Substitutions in a nanobody directed at the MANSC domain of mouse LRP11

The target was the MANSC domain of mouse low-density lipoprotein receptor-related protein 11: AVPDTIIRTQDSIAAGASFLRAPGSVRGWRQCVTACCSEPSCSVAVVQLPRGPSVPAPMPAPRCYLFNCTARGRSVCKFAPLRGYRTY

The starting binder was a nanobody: QWQLVESGGGLVQAGGSLRLSCTASGFAVSRFAMGWYRQTAGNEREWVAFINLKGRATYADSVKGRFTISRDNAKNTVYLQMNSLKPEDTAVYYCAAFRLGPLGISEYWGQGTPVTVSS

Co-folded model of the target and the binder:
Amino acid sequence: AVPDTIIRTQDSIAAGASFLRAPGSVRGWRQCVTACCSEPSCSVAVVQLPRGPSVPAPMPAPRCYLFNCTARGRSVCKFAPLRGYRTY
Amino acid sequence: QWQLVESGGGLVQAGGSLRLSCTASGFAVSRFAMGWYRQTAGNEREWVAFINLKGRATYADSVKGRFTISRDNAKNTVYLQMNSLKPEDTAVYYCAAFRLGPLGISEYWGQGTPVTVSS
């Protein structure tokens, strides 16, 4: 895990990454990693608090997003520092 | 103002079919990953179907072979075709859009459309 990082989403997609699916809310990063491990093409699990105009539950729960960051045998995803976020 | 509005829910007998629609305002559905989720009383919202930016569809195991997600860019609408419906498919169905911004992912949600499948 890399603390205080967030995926550079548009740059990663432009480099060949795929957004695979959004399993939904998780209680912690381990649930998101488990979901990624059960997805054959998943190589990166992103956990972040909900962003955007969505109406969160009474307490916002972290969201899990799954990516394939491997293109042509290479890791292509790009990341940036951001406090309070983690990538695994 | 960005909005997603679901429609097409209702009461249907087991074995029947419904098509849910999710129409977007303020943005083009072709530029977002889209998904359908459902929620029953007392439970967390469950993923049902997902269509990515390239048009690849994936489905939860419980609905594979029965449900199909599709996108109509001209109508700015995403559909969920639900066939061979079962009573356990009874839920409120939500449409979601996932904006792939420069950093992270942003979520947009509809208000939900109820579906009841009677035995």

All structures and outcomes here were computed, and every judgment of binding came from a prediction rather than a measurement. Numbering is sequential along each chain, not by an antibody scheme.

The site offered an aromatic surface at target Phe19, Tyr65 and Phe67, accessible backbone from Ile7 to Gln10, and a basic flank at Arg51 and Arg63. The binder's CDR3 loop reached all three, while its Trp47 and Phe50 rested against target Arg21. Each mutant was compared with the template, the best design up to that point.

The first mutant combined L103W and S106Y in CDR3. Binder Leu103 had packed against target Ile6 and Arg8, while Ser106 only grazed target Arg51 and Gly52. The pair was predicted to be neutral and was not kept. The tryptophan also reached target Ala80, and the tyrosine packed and hydrogen-bonded with Arg51, so extra contact did not by itself mean a better design.

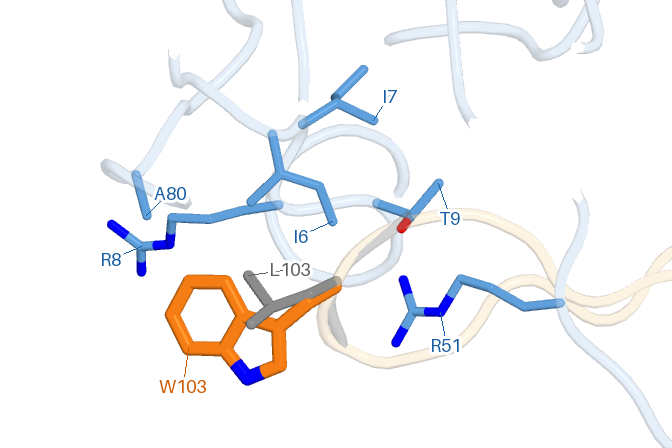
L103W near target Ile6, Arg8 and Ala80, with the old side chain gray, the new one orange and target residues blue. Throughout, dashed lines are the polar contacts of just the one model drawn; the text follows the consensus of the predictions, so the two can differ.

L103E and I105R put charges into CDR3, replacing the leucine on target Ile6 and Arg8 and the isoleucine on target Tyr65 and Phe67. This mutant ranked lower and could not be placed reliably. Burying charge is costly, which may explain the result, though neither substitution was tested alone.

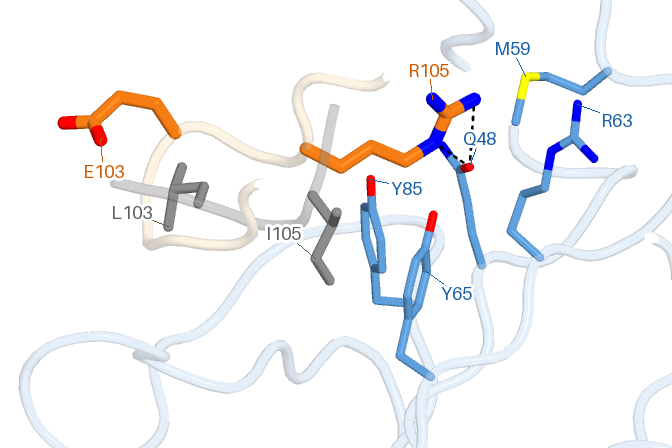
I105R and L103E near target Gln48, Arg63 and Tyr65, with the old binder laid onto the new pose.

G101L, P102L and I105V came next. Binder Gly101 and Pro102 had formed backbone hydrogen bonds with target Gln10 and Thr9, respectively, and Ile105 had lain on the aromatic surface. The ranking was essentially unchanged, and the template stayed. Both backbone bonds survived the new side chains. The shorter valine lost target Phe67, perhaps offset by a new salt bridge from binder Glu44 to target Arg27.

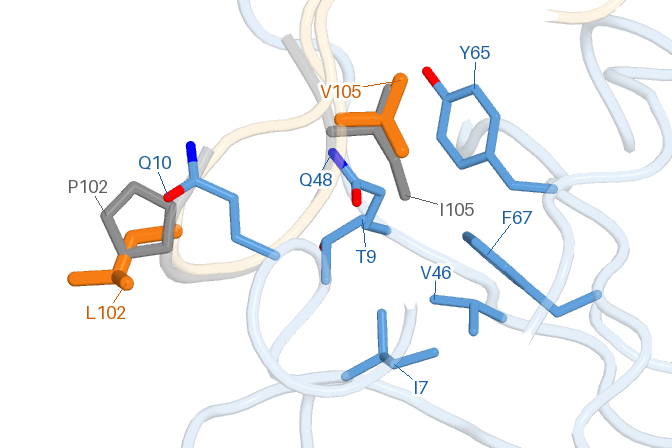
I105V and P102L with target Thr9, Gln10, Tyr65 and Phe67.

F50L in CDR2 was paired with I105M. Binder Phe50 had covered target Phe19, Leu20 and Arg21, and Ile105 had touched target Tyr65 and Phe67. The combination was expected to hurt and was dropped. No dependable pose emerged, so the loss of a broad ring and of a stiff, branched side chain remained only possible causes.

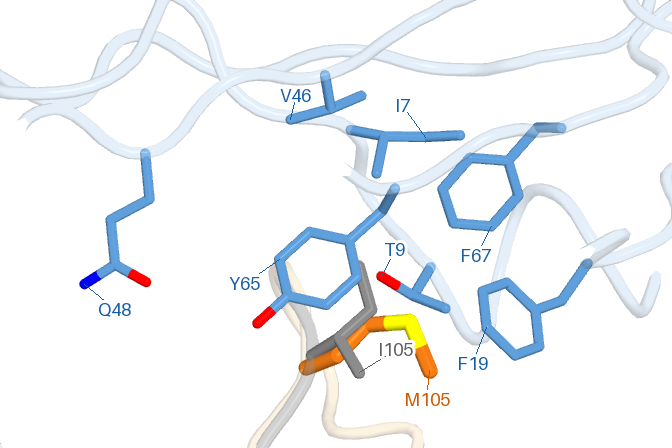
I105M among target Phe19, Tyr65 and Phe67.

I105F and Y108Q enlarged the side chain on target Tyr65 and Phe67 and removed a CDR3 ring from target Pro53. The mutant ranked about level with the template, which was retained. Its pose was uncertain, leaving it unclear whether phenylalanine fitted the aromatic surface.

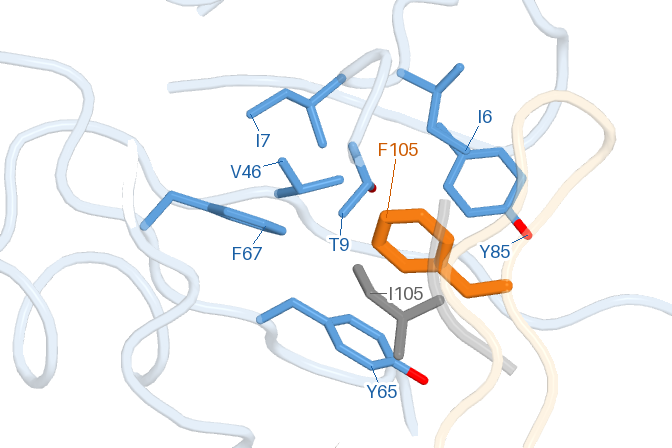
I105F with target Val46, Tyr65 and Phe67.

G101L, P102R and S106A altered the two residues bonded to the backbone of target Gln10 and Thr9, plus the serine beside target Arg51. The result was a predicted gain, and this became the template. The backbone bonds persisted, the proline's packing on Gln10 disappeared, and binder Ile105 now also reached target Phe19. Binder Arg102 formed no salt bridge, so a subtle change in how the loop sat was a plausible cause, with no single substitution identified as responsible.

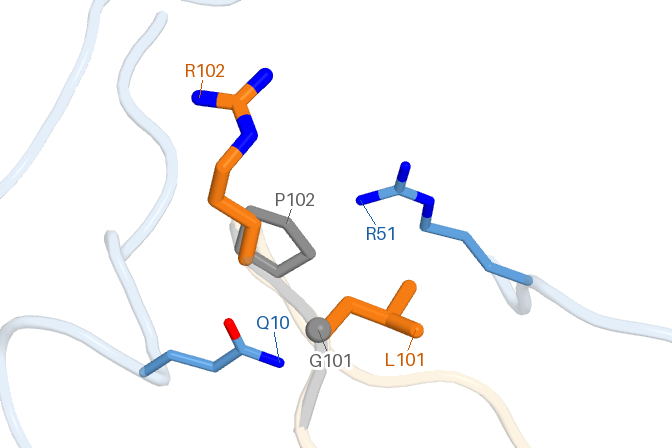
P102R and G101L beside target Gln10 and Arg51.

A106Q and E107N followed. Binder Ala106 had hardly met the target, whereas Glu107 had made a salt bridge with target Arg63 and a hydrogen bond with Tyr65. These substitutions were predicted to be neutral and were not adopted. The glutamine found no steady partner, but the asparagine hydrogen-bonded to both target residues, suggesting that an uncharged polar group could serve there.

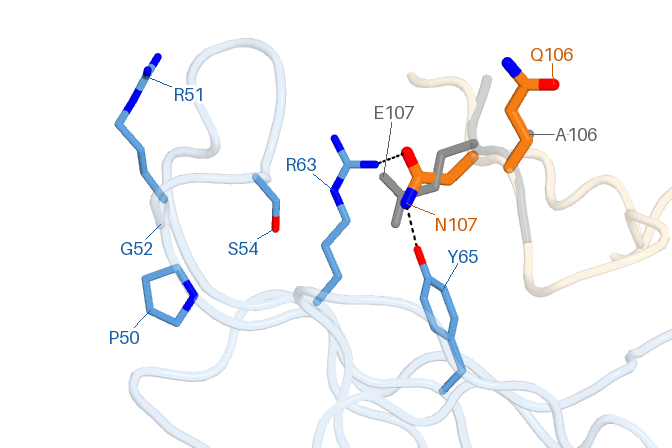
E107N and A106Q near target Arg51, Arg63 and Tyr65.

R102P and I105V changed the arginine whose backbone bonded to target Thr9 and the isoleucine spanning target Phe19, Tyr65 and Phe67. A predicted loss left the template in place. Proline packed against target Gln10 again, but valine touched only Tyr65, and the loop's backbone bonds to target Arg51 were gone. Thinner aromatic coverage may have contributed, although valine had been tolerated in an earlier combination.

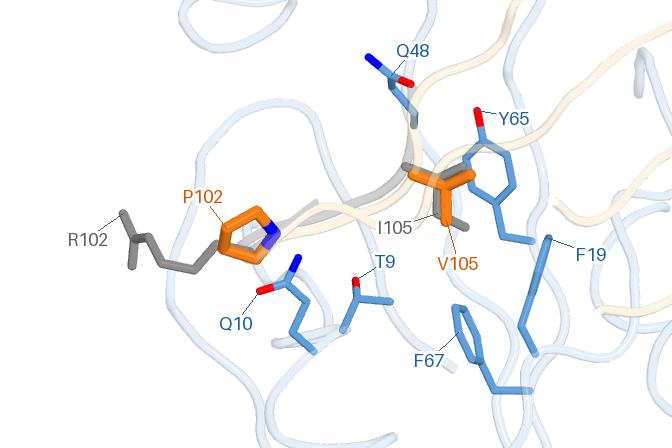
I105V and R102P with target Gln10, Phe19, Tyr65 and Phe67.

G55N and A57L replaced two CDR2 residues that had no steady target contact. The mutant ranked higher, and both were carried forward. Neither new side chain engaged the target, but nearby binder Asn52 gained a hydrogen bond to the backbone of target Phe19. The effect was probably indirect, through the shape of CDR2.

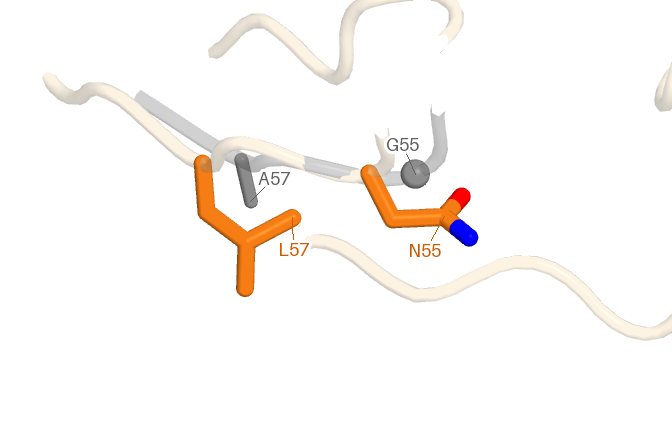
G55N and A57L, with no target residue close enough to be drawn.

L101G and R102P restored the starting residues at the positions bonded to the backbone of target Gln10 and Thr9. This reversal was predicted to be deleterious and was discarded. Those bonds held, but the binder lost its backbone bonds to target Arg51 and its packing on target Pro53. The pair seemed to influence the seating of the rest of CDR3.

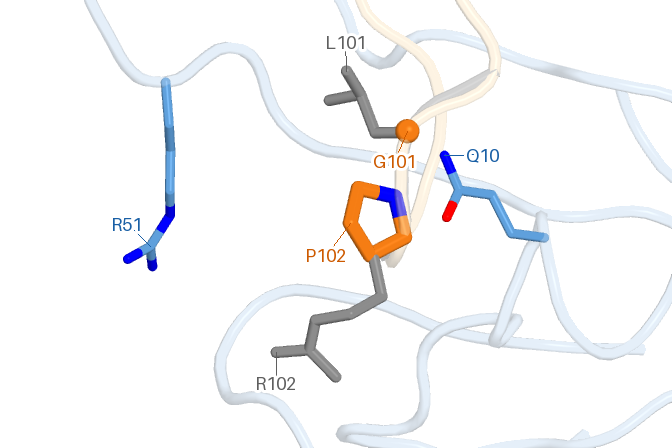
R102P and L101G beside target Gln10 and Arg51.

A28T in CDR1 came with R102L. Binder Ala28 had lacked a steady contact, and Arg102 had met target Thr9 through its backbone. The predicted loss was large, and the template stood. With no trustworthy pose, contacts could not explain it, and leucine at 102 had earlier appeared in a neutral mutant.

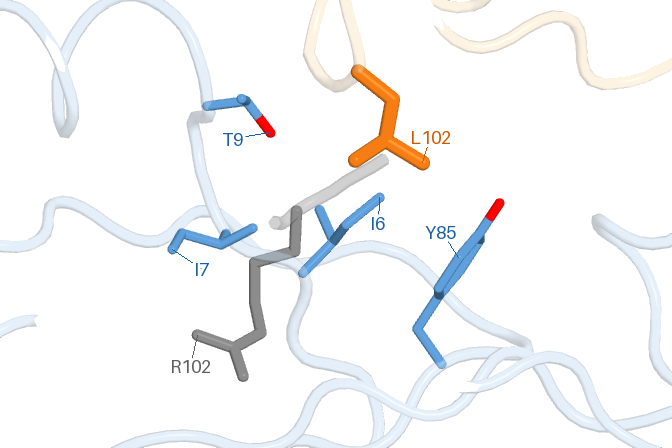
R102L near target Ile6, Ile7 and Thr9, with the old binder laid onto the new pose.

L101N and R102N placed asparagines at the positions paired with target Gln10 and Thr9. This mutant ranked far lower and was set aside. Its placement was unreliable, but asparagine often favors turns, and two in succession might have bent the loop away from the target backbone.

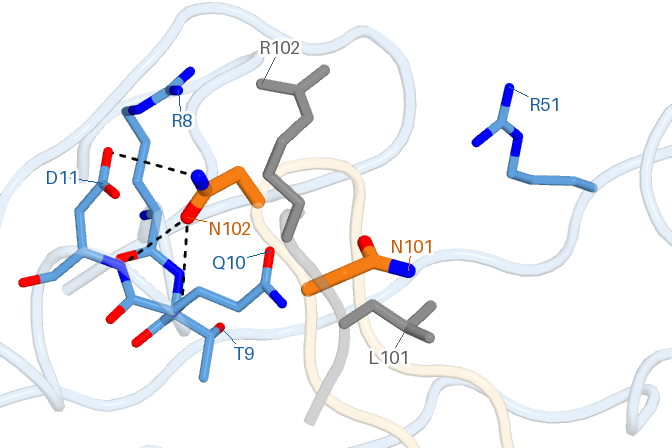
R102N and L101N with target Thr9, Gln10 and Asp11.

F32N and A33G changed CDR1, where Phe32 had made no steady contact and Ala33 had packed against target Phe19. The pair was predicted to be beneficial and entered the template. The asparagine had no regular partner and the glycine merely brushed Phe19, so no new contact explained the gain. Removing the methyl group may have eased the fit around that ring.

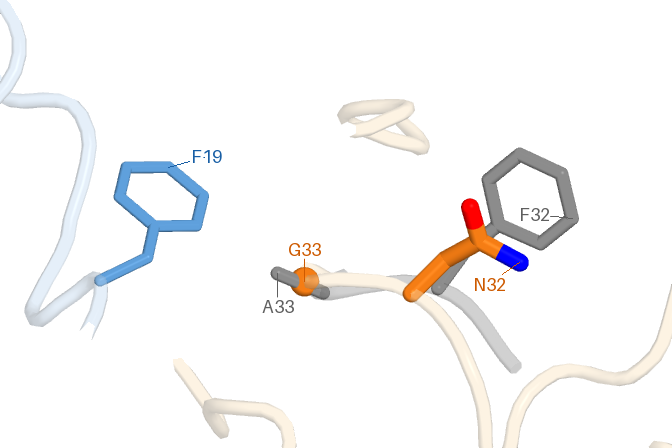
A33G and F32N next to target Phe19.

G33V, N52Q and R102Y involved all three CDRs. Binder Gly33 had skimmed target Phe19, Asn52 had bonded to that residue's backbone, and Arg102 had paired with target Thr9. The substitutions were expected to hurt badly and were rejected. Both hydrogen bonds remained and the valine packed against Phe19, but binder Leu100 lost target Ile13 and Phe19. The valine may have crowded out the leucine, though its effect was not isolated.

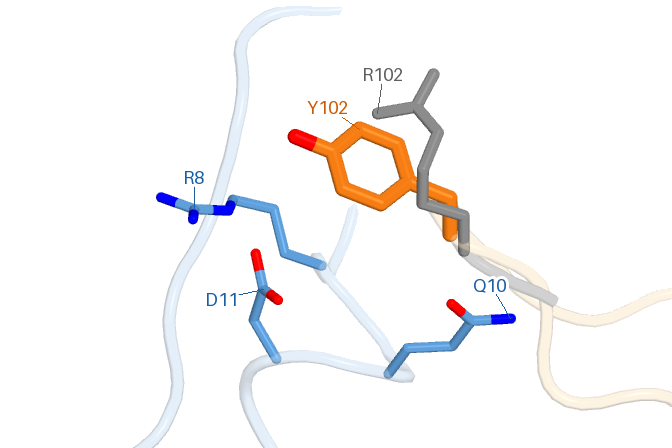
R102Y near target Arg8, Gln10 and Asp11.

R31D was tried with R102P and I105V. Binder Arg31 in CDR1 had no steady partner, Arg102 had bonded to target Thr9, and Ile105 had spanned the aromatic surface. The mutant ranked lower and was not kept. The aspartate found no contact, the valine lost target Phe19 and Phe67, and the backbone of binder Leu101 switched from target Gln10 to Thr9, suggesting a shifted loop.

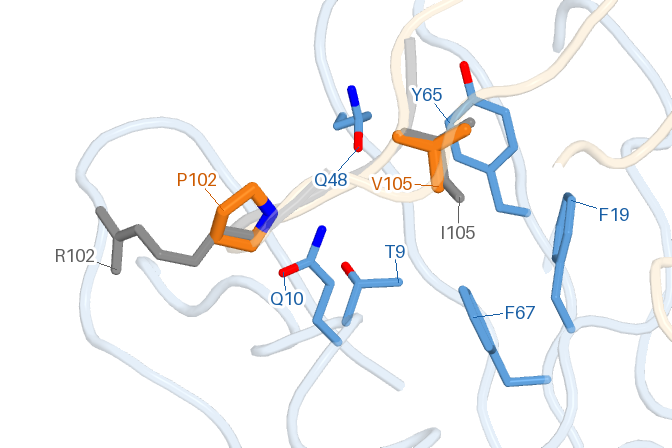
I105V and R102P with target Thr9, Gln10, Phe19 and Phe67.

R102P and I105V were also made on this template without R31D, again replacing the partners of target Thr9 and the aromatic surface. The outcome was a predicted loss, so the aspartate was not needed for a decline. Valine again fell short of target Phe19 and Phe67, and binder Leu101 lost its bond to target Gln10. Reduced packing and altered loop geometry were both plausible causes.

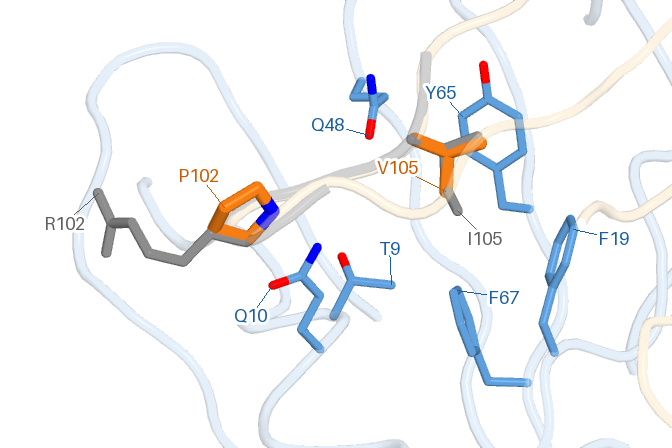
I105V and R102P with target Gln10, Phe19, Gln48 and Tyr65.

The best design overall carried F32N, A33G, G55N, A57L, G101L, P102R and S106A. It ranked far higher than the start, and its predicted interface was moderately confident. Its sequence was: QWQLVESGGGLVQAGGSLRLSCTASGFAVSRNGMGWYRQTAGNEREWVAFINLKNRLTYADSVKGRFTISRDNAKNTVYLQMNSLKPEDTAVYYCAAFRLLRLGIAEYWGQGTPVTVSS

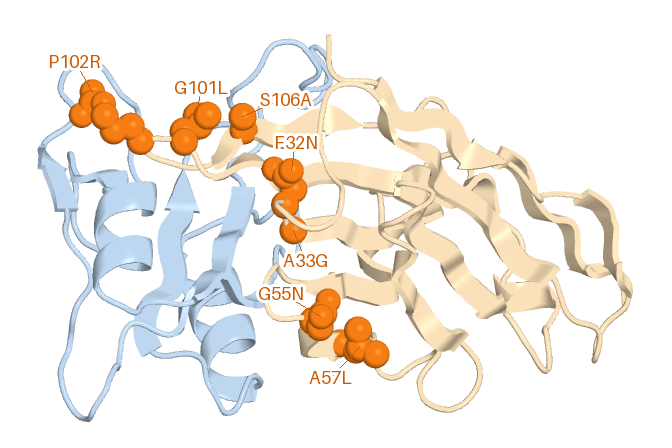
The whole final complex, with the target pale blue, the binder pale orange and side chains that differ from the start as orange spheres.

Against this target, the predictions favored a CDR3 whose backbone at 101, 102 and 104 paired with target Gln10, Thr9 and Ile7. Hydrophobic binder residues carried the packing: Phe50, Phe98, Leu100 and Ile105 around target Phe19, and Leu103 on target Ile6 and Arg8. Polar residues completed the interface, with binder Tyr37 and Asn52 bonding to target backbone, binder Arg56 bridging to target Glu39, and glutamate or asparagine at 107 meeting target Arg63 and Tyr65.

The predictions also favored binder Leu101 with Arg102, Asn32 with Gly33, and Asn55 with Leu57, whose side chains appeared to act indirectly. They argued against replacing Arg102, putting charges at 103 and 105, and the combinations that shrank Phe50 or enlarged residue 33. Valine at 105 usually accompanied a predicted loss. Because substitutions always came in groups, these preferences were firmer for the combinations than for any single residue.